Interviewer: What surface does this minibinder cover?

Designer: A patch of strands and neighbouring loops on a MoaD/ThiS family protein from a Chloroflexota bacterium. The 72-residue binder lays its second and third helices across it. Every structure and binding effect here is computed, not measured.

Interviewer: The target sequence is: MEAQTMMVNVRLSADMANILGKPRLTVPLEQDATVADLITILREQHPALQQNLNHVVPIISGHHASPTQQLSAGQEVALLRPIAGG

The starting binder is: EEELEEIAREFLEEFRGEFSEEEIDEMLRNFMNIVRYYMEKFGGGKPPSEKEIEDWLKEFYDIFEDYLKEQQ

A model of the two together, with the target as the first chain:
Amino acid sequence: MEAQTMMVNVRLSADMANILGKPRLTVPLEQDATVADLITILREQHPALQQNLNHVVPIISGHHASPTQQLSAGQEVALLRPIAGG
Amino acid sequence: EEELEEIAREFLEEFRGEFSEEEIDEMLRNFMNIVRYYMEKFGGGKPPSEKEIEDWLKEFYDIFEDYLKEQQ
């Protein structure tokens, strides 16, 4: 047994940062968690962000991250807000 | 689409003094891939406005700047 958690840093877009009053979060995740898992956890922990999170574009290392991409401890995932009505 | 790329390039040139032309090109390519992905998945065939692209670029620039500094 060692359901070890890893801490992943989330950089929030300006709209979400304004809603929560802070620009960043640290989220504990399971060792094999994916980007999709991170977003699911964020929805659960912060219901006020649910609509914002429906269409975010996650960015890791300057690139779009696939929902199935596994995360690493200490990694920063930036959430780029959707272009509304574009 | 090519019009959006030109708008993005013009925006990024204002920050050229901090990054090389190669870094700006990489940033532009990555940004355009994200725009194409978003338009395909959510946009219904309409391109974002120039203002929306500029706002997105500001956020992306901050993210990419941090990425480049980590490589040093």

The first design is Ile7Val/Tyr37Phe/Glu59Gln. Binder Ile7 has no steady contact, Tyr37 rests on target His64, and Glu59 touches target Ser13 and Leu80 and hydrogen-bonds to Ala14's backbone. Would this tighten or loosen the grip?

Designer: Neither, the prediction suggests, so the start remains the baseline. Phe37 adds target Val57, and Gln59 bonds to target Arg81's backbone instead. Some packing is lost elsewhere, perhaps cancelling any gain.

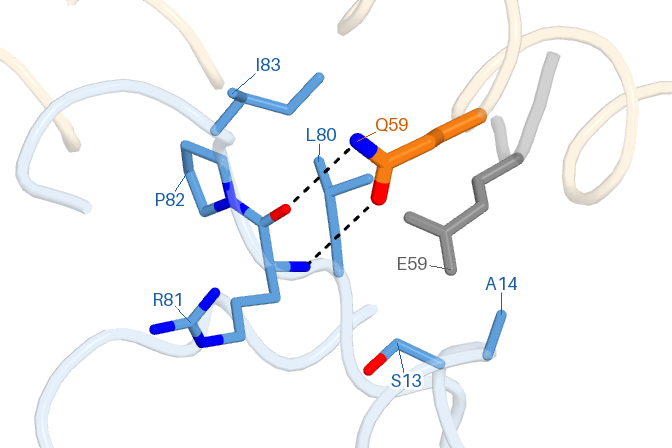
Glu59Gln near target Ser13, Ala14, Leu80 and Arg81, with the old side chain gray, the new orange and target residues blue. Dashes in these pictures mark polar contacts in a single prediction; the text follows the consensus of the predictions, so the two can differ.

Interviewer: Binder Asp66 forms a salt bridge with target Arg11. Is complex formation favoured or disfavoured by Tyr37Ile/Glu59Asn/Asp66Glu?

Designer: Disfavoured, by prediction. No reliable pose emerges, so contacts cannot explain why.

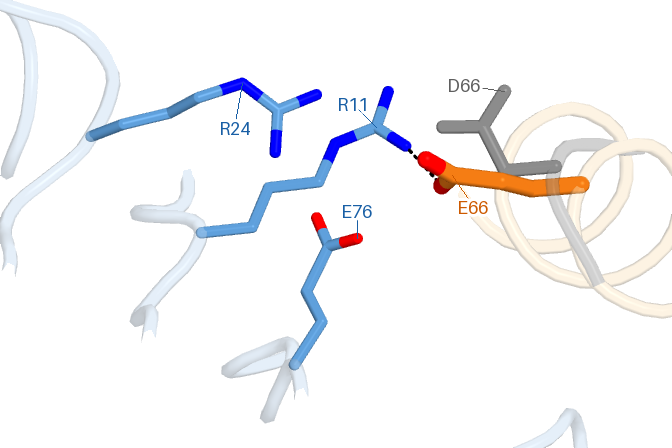
Asp66Glu near target Arg11, Arg24 and Glu76.

Interviewer: Binder Glu52 lies against target Ile83, and Phe64 against target Gly62. Does Glu52Gln/Phe64Trp favour binding or disfavour it?

Designer: Neither, it seems from the calculation. The binder's placement is uncertain, and the baseline stays.

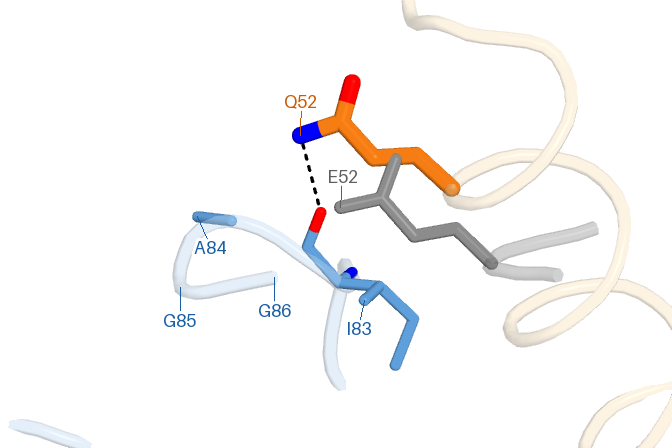
Glu52Gln near target Ile83, Ala84 and Gly85.

Interviewer: In helix three, Asp55 lacks a steady partner, while Trp56 covers target Leu80, Arg81 and Ile83 and bonds to Arg81's backbone. Which direction does binding move with Asp55Asn/Trp56Met?

Designer: Upward, as predicted, making this the baseline. Asn55 touches target Ile83 and hydrogen-bonds to its backbone, while Met56 fits against target Leu80 and Pro82. A flexible hydrophobic chain beside an amide may suit this loop, though their contributions cannot be separated.

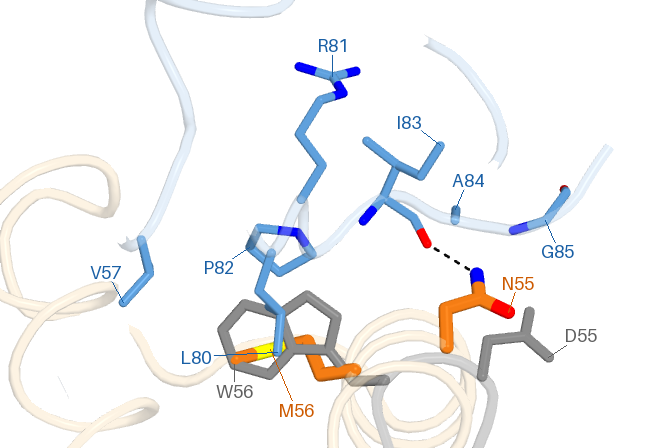
Asp55Asn/Trp56Met near target Leu80, Arg81, Pro82 and Ile83.

Interviewer: Binder Glu52 now meets target Ala84, and Glu59 keeps its original partners. Is Glu52His/Glu59Pro likely to strengthen binding?

Designer: No, it is predicted to weaken it greatly, leaving no dependable pose. Proline lacks a backbone hydrogen-bond donor and may disrupt helix three.

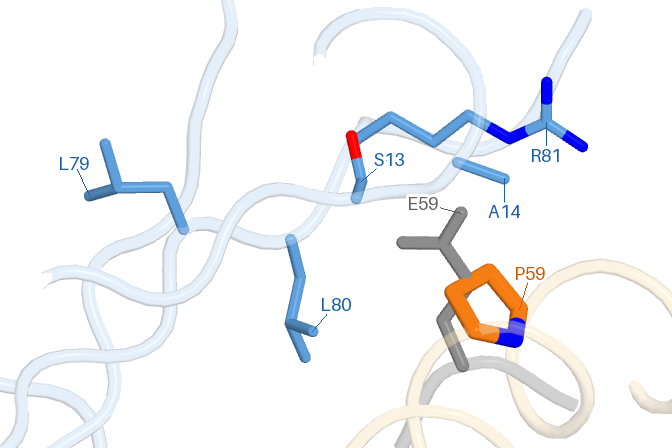
Glu59Pro near target Ser13, Ala14 and Leu80.

Interviewer: In Ile24Met/Phe42Tyr/Pro47Met/Glu70Lys, only Phe42 starts with steady contacts, against target Asn54, His55 and Val56. Would the grip tighten or loosen?

Designer: Tighten, in the prediction, and all four carry forward. Tyr42 keeps that packing and hydrogen-bonds to target Val56's backbone, while Lys70 forms a salt bridge with target Glu76. Binder Phe60 also settles onto target Ile59 and Gly62. Any of these could contribute.

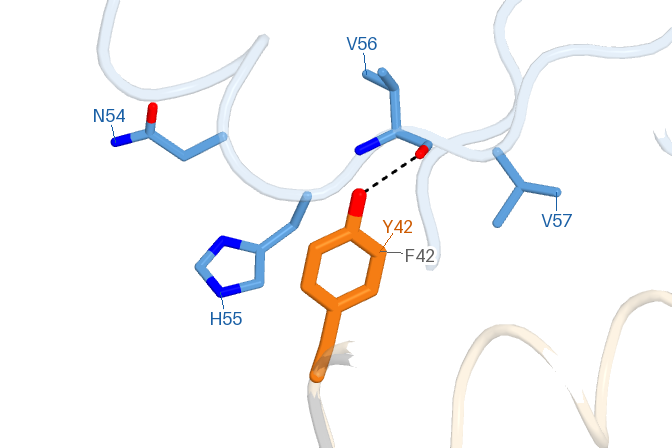
Phe42Tyr near target Asn54, His55 and Val56.

Interviewer: Binder Glu52 still meets target Ala84, and Glu59 target Ala14 and Leu80. Is complex formation favoured or disfavoured by Glu52Val/Glu59Gln?

Designer: Favoured, computationally, giving a new baseline. Val52 only grazes the target loop, while Gln59 keeps target Leu80 and bonds to Arg81's backbone. That bond also appears in the first design without a net gain, so the accompanying residues probably matter.

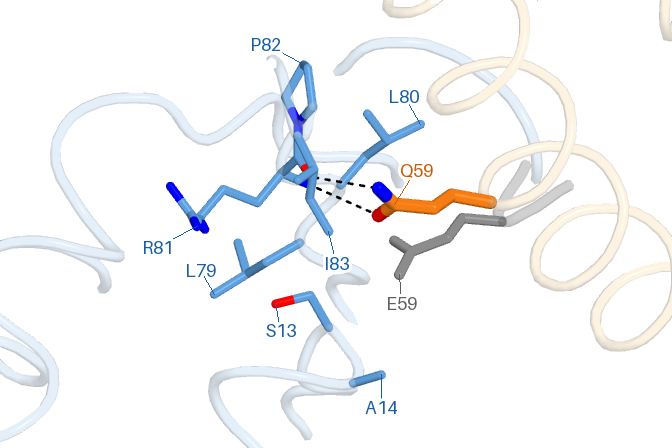
Glu59Gln near target Ala14, Leu80 and Arg81.

Interviewer: Neither Glu2 in helix one nor Met32 in helix two steadily touches the target. Does Glu2Pro/Met32Arg favour binding or disfavour it?

Designer: It favours predicted binding, and both are kept. The new residues make no steady contact either, so the interface offers no explanation. An effect on the binder's own fold is possible.

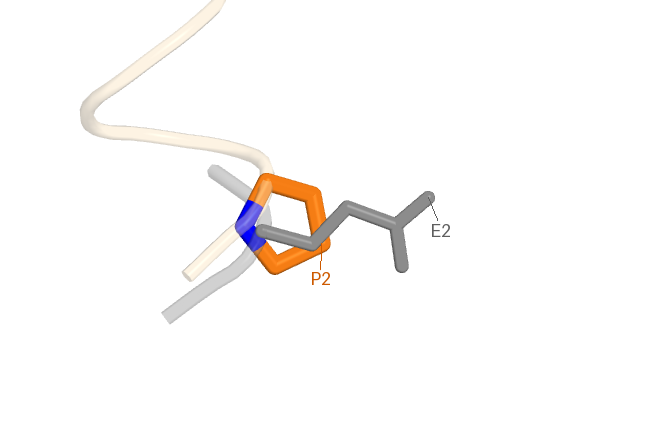
Glu2Pro, with no target residue near enough to draw.

Interviewer: Binder Ile34 sits against target Val57, Ile59 and His64, while Glu1 and Arg9 have no lasting contacts. Which way does binding move with Glu1Ser/Arg9Glu/Ile34Val?

Designer: Upward, as modelled, and this becomes the baseline. Ser1 and Glu9 stay off the interface, Val34 touches lightly, and binder Phe60 gains target Leu80. The smaller valine may let its neighbours settle, but its effect is not isolated.

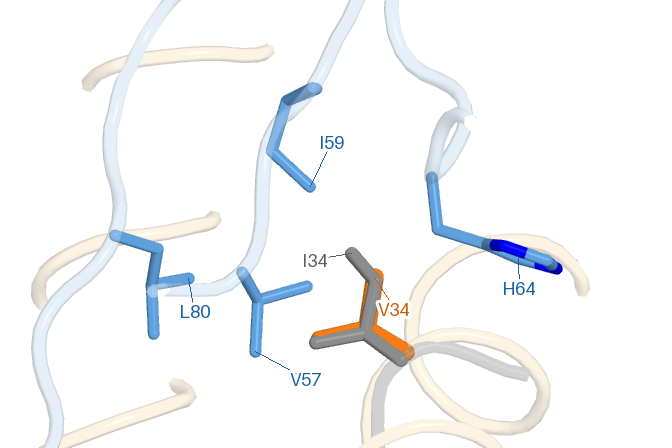
Ile34Val near target Val57, Ile59, His64 and Leu80.

Interviewer: Binder Asn33 brushes target His64, and Asp62 target Arg11; Ala8 and Phe19 lack steady partners. Is Ala8Met/Phe19Ile/Asn33Pro/Asp62Glu likely to strengthen binding?

Designer: Yes, that is the prediction, and all four join the baseline. Pro33 and Glu62 remain marginal contacts, and binder Asn30 loses its packing against target Gly62, so the contacts leave this gain unexplained.

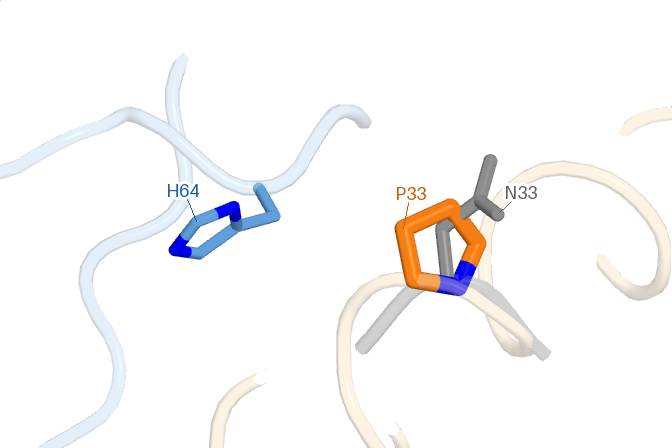
Asn33Pro near target His64.

Interviewer: Consider Pro33Val/Tyr38Leu/Tyr42Lys/Lys51Phe. Binder Pro33 skims target His64, Tyr38 spans target Val57 and Pro82, Tyr42 holds target Asn54 through Val56, and Lys51 meets target Ile83. Tighter or looser?

Designer: Looser, by prediction. Leu38 keeps only target Pro82, Lys42 only target His55, and Phe51 shifts to target Ala84. Losing both aromatic rings, along with the hydrogen bonds from binder positions 42 and 55, plausibly accounts for it.

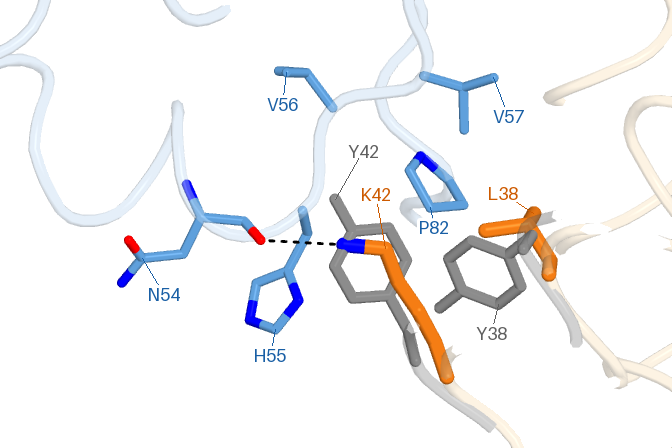
Tyr38Leu/Tyr42Lys near target His55, Val56, Val57 and Pro82.

Interviewer: Binder Tyr37 now touches target Val57, His64 and Pro67, Asn55 bonds to target Ile83, and Pro33 and Glu62 are peripheral. Is complex formation favoured or disfavoured by Pro33Gly/Tyr37Phe/Asn55Asp/Glu62Asp?

Designer: Neither; predicted formation is about the same, and the baseline stands. Phe37 keeps those partners and adds target Pro58, while Asp55 retains the backbone bond. Tyr37's hydroxyl therefore looks dispensable.

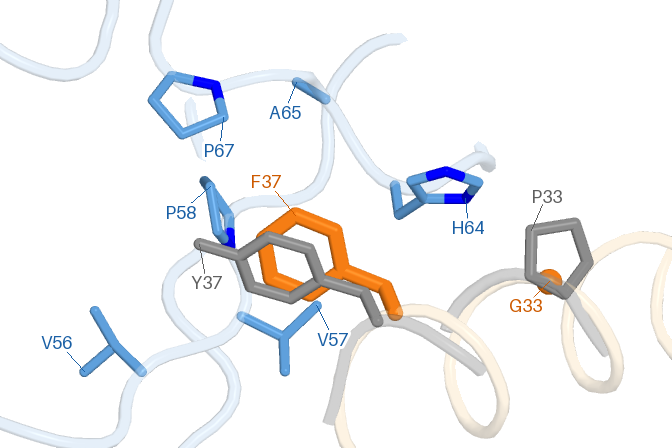
Pro33Gly/Tyr37Phe near target Val57, Pro58, His64 and Pro67.

Interviewer: Binder Phe60 covers target Ile59, Gly62 and Leu80, Glu62 grazes target Arg11, and Tyr67 lies over target Ser61 and Gly62. Does Phe60Glu/Glu62Lys/Tyr67Gln favour binding or disfavour it?

Designer: It strongly disfavours predicted binding, and no trustworthy pose remains. A charge facing hydrophobic side chains is probably costly, as is removing rings from the exposed backbone around a glycine.

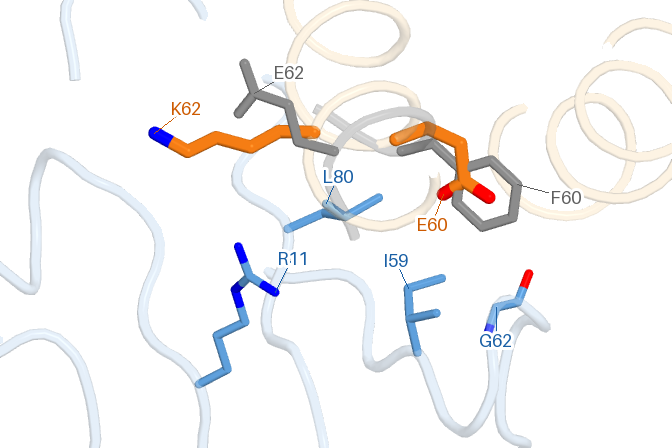
Phe60Glu/Glu62Lys near target Arg11, Ile59, Gly62 and Leu80.

Interviewer: Binder Tyr37 rests on target Val57, His64 and Pro67, and Phe64 on target Gly62. Which direction does binding move with Tyr37His/Phe64Met?

Designer: Sharply downward in the calculation, with the placement unresolved. Histidine is smaller and more polar, and methionine lacks a flat face, so either could undermine packing.

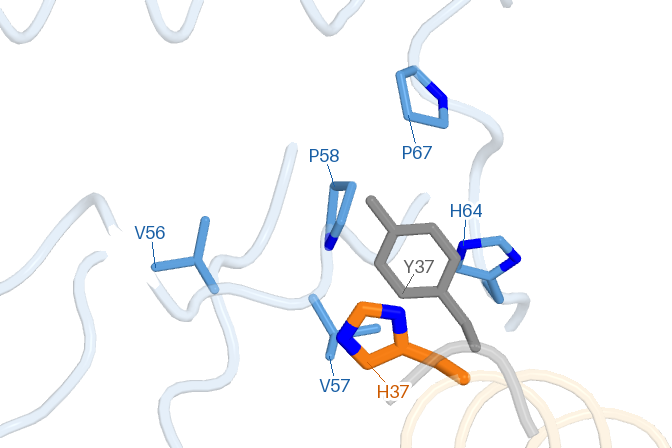
Tyr37His, laid onto the earlier design's pose, near target Val57, His64 and Pro67.

Interviewer: Binder Asn55 bonds to target Ile83's backbone, while Pro33 and Glu62 just reach target His64 and Arg11. Is Pro33His/Asn55Trp/Glu62Asn likely to strengthen binding?

Designer: No, weaker binding is expected. Trp55 leans on target Pro82 and Ile83 without the hydrogen bond, and the other two stay peripheral. Bulk seems a poor replacement for that bond.

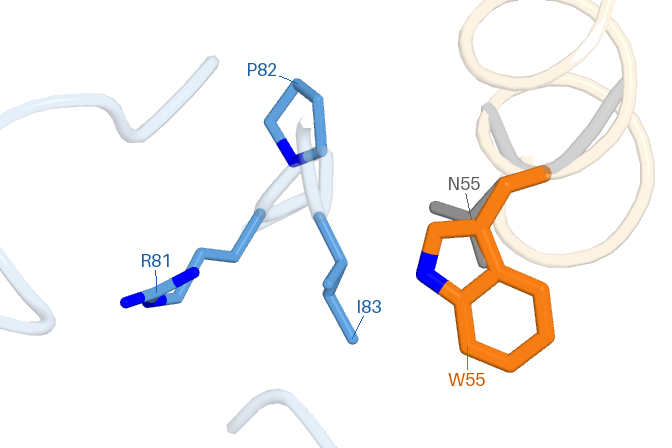
Asn55Trp near target Arg81, Pro82 and Ile83.

Interviewer: Binder Ile63 nestles among target Arg11, Ile59, Ala78 and Leu80, with Tyr37 and Phe64 placed as before. Would Tyr37His/Ile63Asp/Phe64Thr tighten or loosen the grip?

Designer: Loosen it greatly, as modelled. His37 hydrogen-bonds to target His64 and Asp63 pairs with target Arg11, but Ile63's hydrophobic packing is gone and Thr64 scarcely reaches target Gly62. The new polar contacts apparently cannot repay those losses.

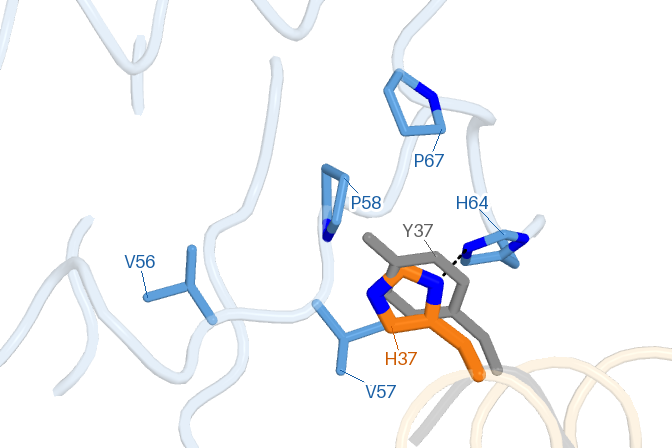
Tyr37His near target Val57, His64 and Pro67.

Interviewer: Binder Asp66 forms salt bridges with target Arg11 and Arg24, close to the like-charged Glu76. Tyr38, Tyr42 and Asn55 still hold partners including target Pro82, Val56 and Ile83, respectively. Is complex formation favoured or disfavoured by Tyr38Glu/Tyr42Leu/Asn55Gln/Asp66Pro?

Designer: Heavily disfavoured, by prediction, with no reliable pose. Lost rings, lost salt bridges and a proline within helix three are all plausible causes.

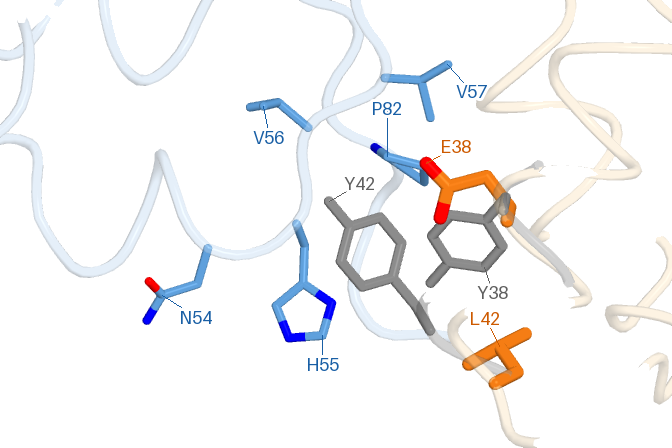
Tyr38Glu/Tyr42Leu, laid onto the earlier design's pose, near target His55, Val56, Val57 and Pro82.

Interviewer: Which design is best overall?

Designer: The baseline reached with Ala8Met/Phe19Ile/Asn33Pro/Asp62Glu, which is predicted to bind far better than the start and has a confidently modelled interface. Its sequence is: SPELEEIMEEFLEEFRGEISEEEMDEMLRNFRPVVRYYMEKYGGGKMPSEKVIENMLKQFYEIFEDYLKKQQ

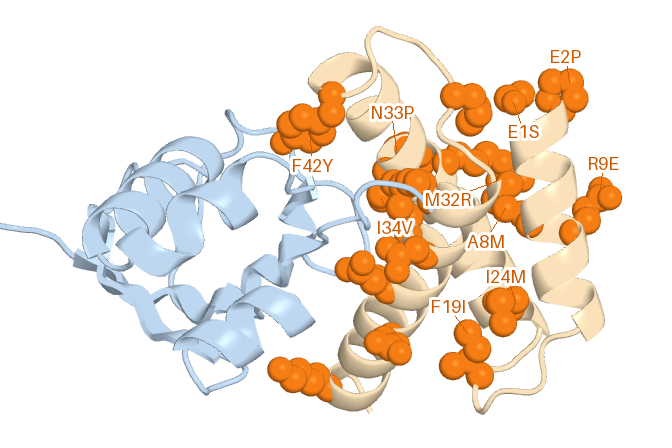
The final complex, with the target pale blue, the binder pale orange and side chains differing from the start as orange spheres.

Interviewer: What does this target want from a binder?

Designer: The predictions favour a hydrophobic centre, with binder Val34, Met56, Phe60 and Ile63 covering target Val57, Ile59 and Leu80. Aromatic rings surround it: tyrosine or phenylalanine at binder position 37 against target His64, Tyr38 against target Pro82, and Phe64 and Tyr67 over target Gly62.

At the rim, they favour hydrogen bonds to the target's backbone, from binder Asn30 to Gly62, Tyr42 to Val56, Asn55 to Ile83 and Gln59 to Arg81. Charges complete the fit, with binder Asp66 facing target Arg11 and Arg24, and Lys70 facing target Glu76.

They argue against charges in the centre, replacing the aromatic rings with smaller or more polar groups, bulk at binder position 55, and proline within helix three, although proline is accepted at positions 2 and 33. Because the substitutions come in groups, each single-position preference remains an inference.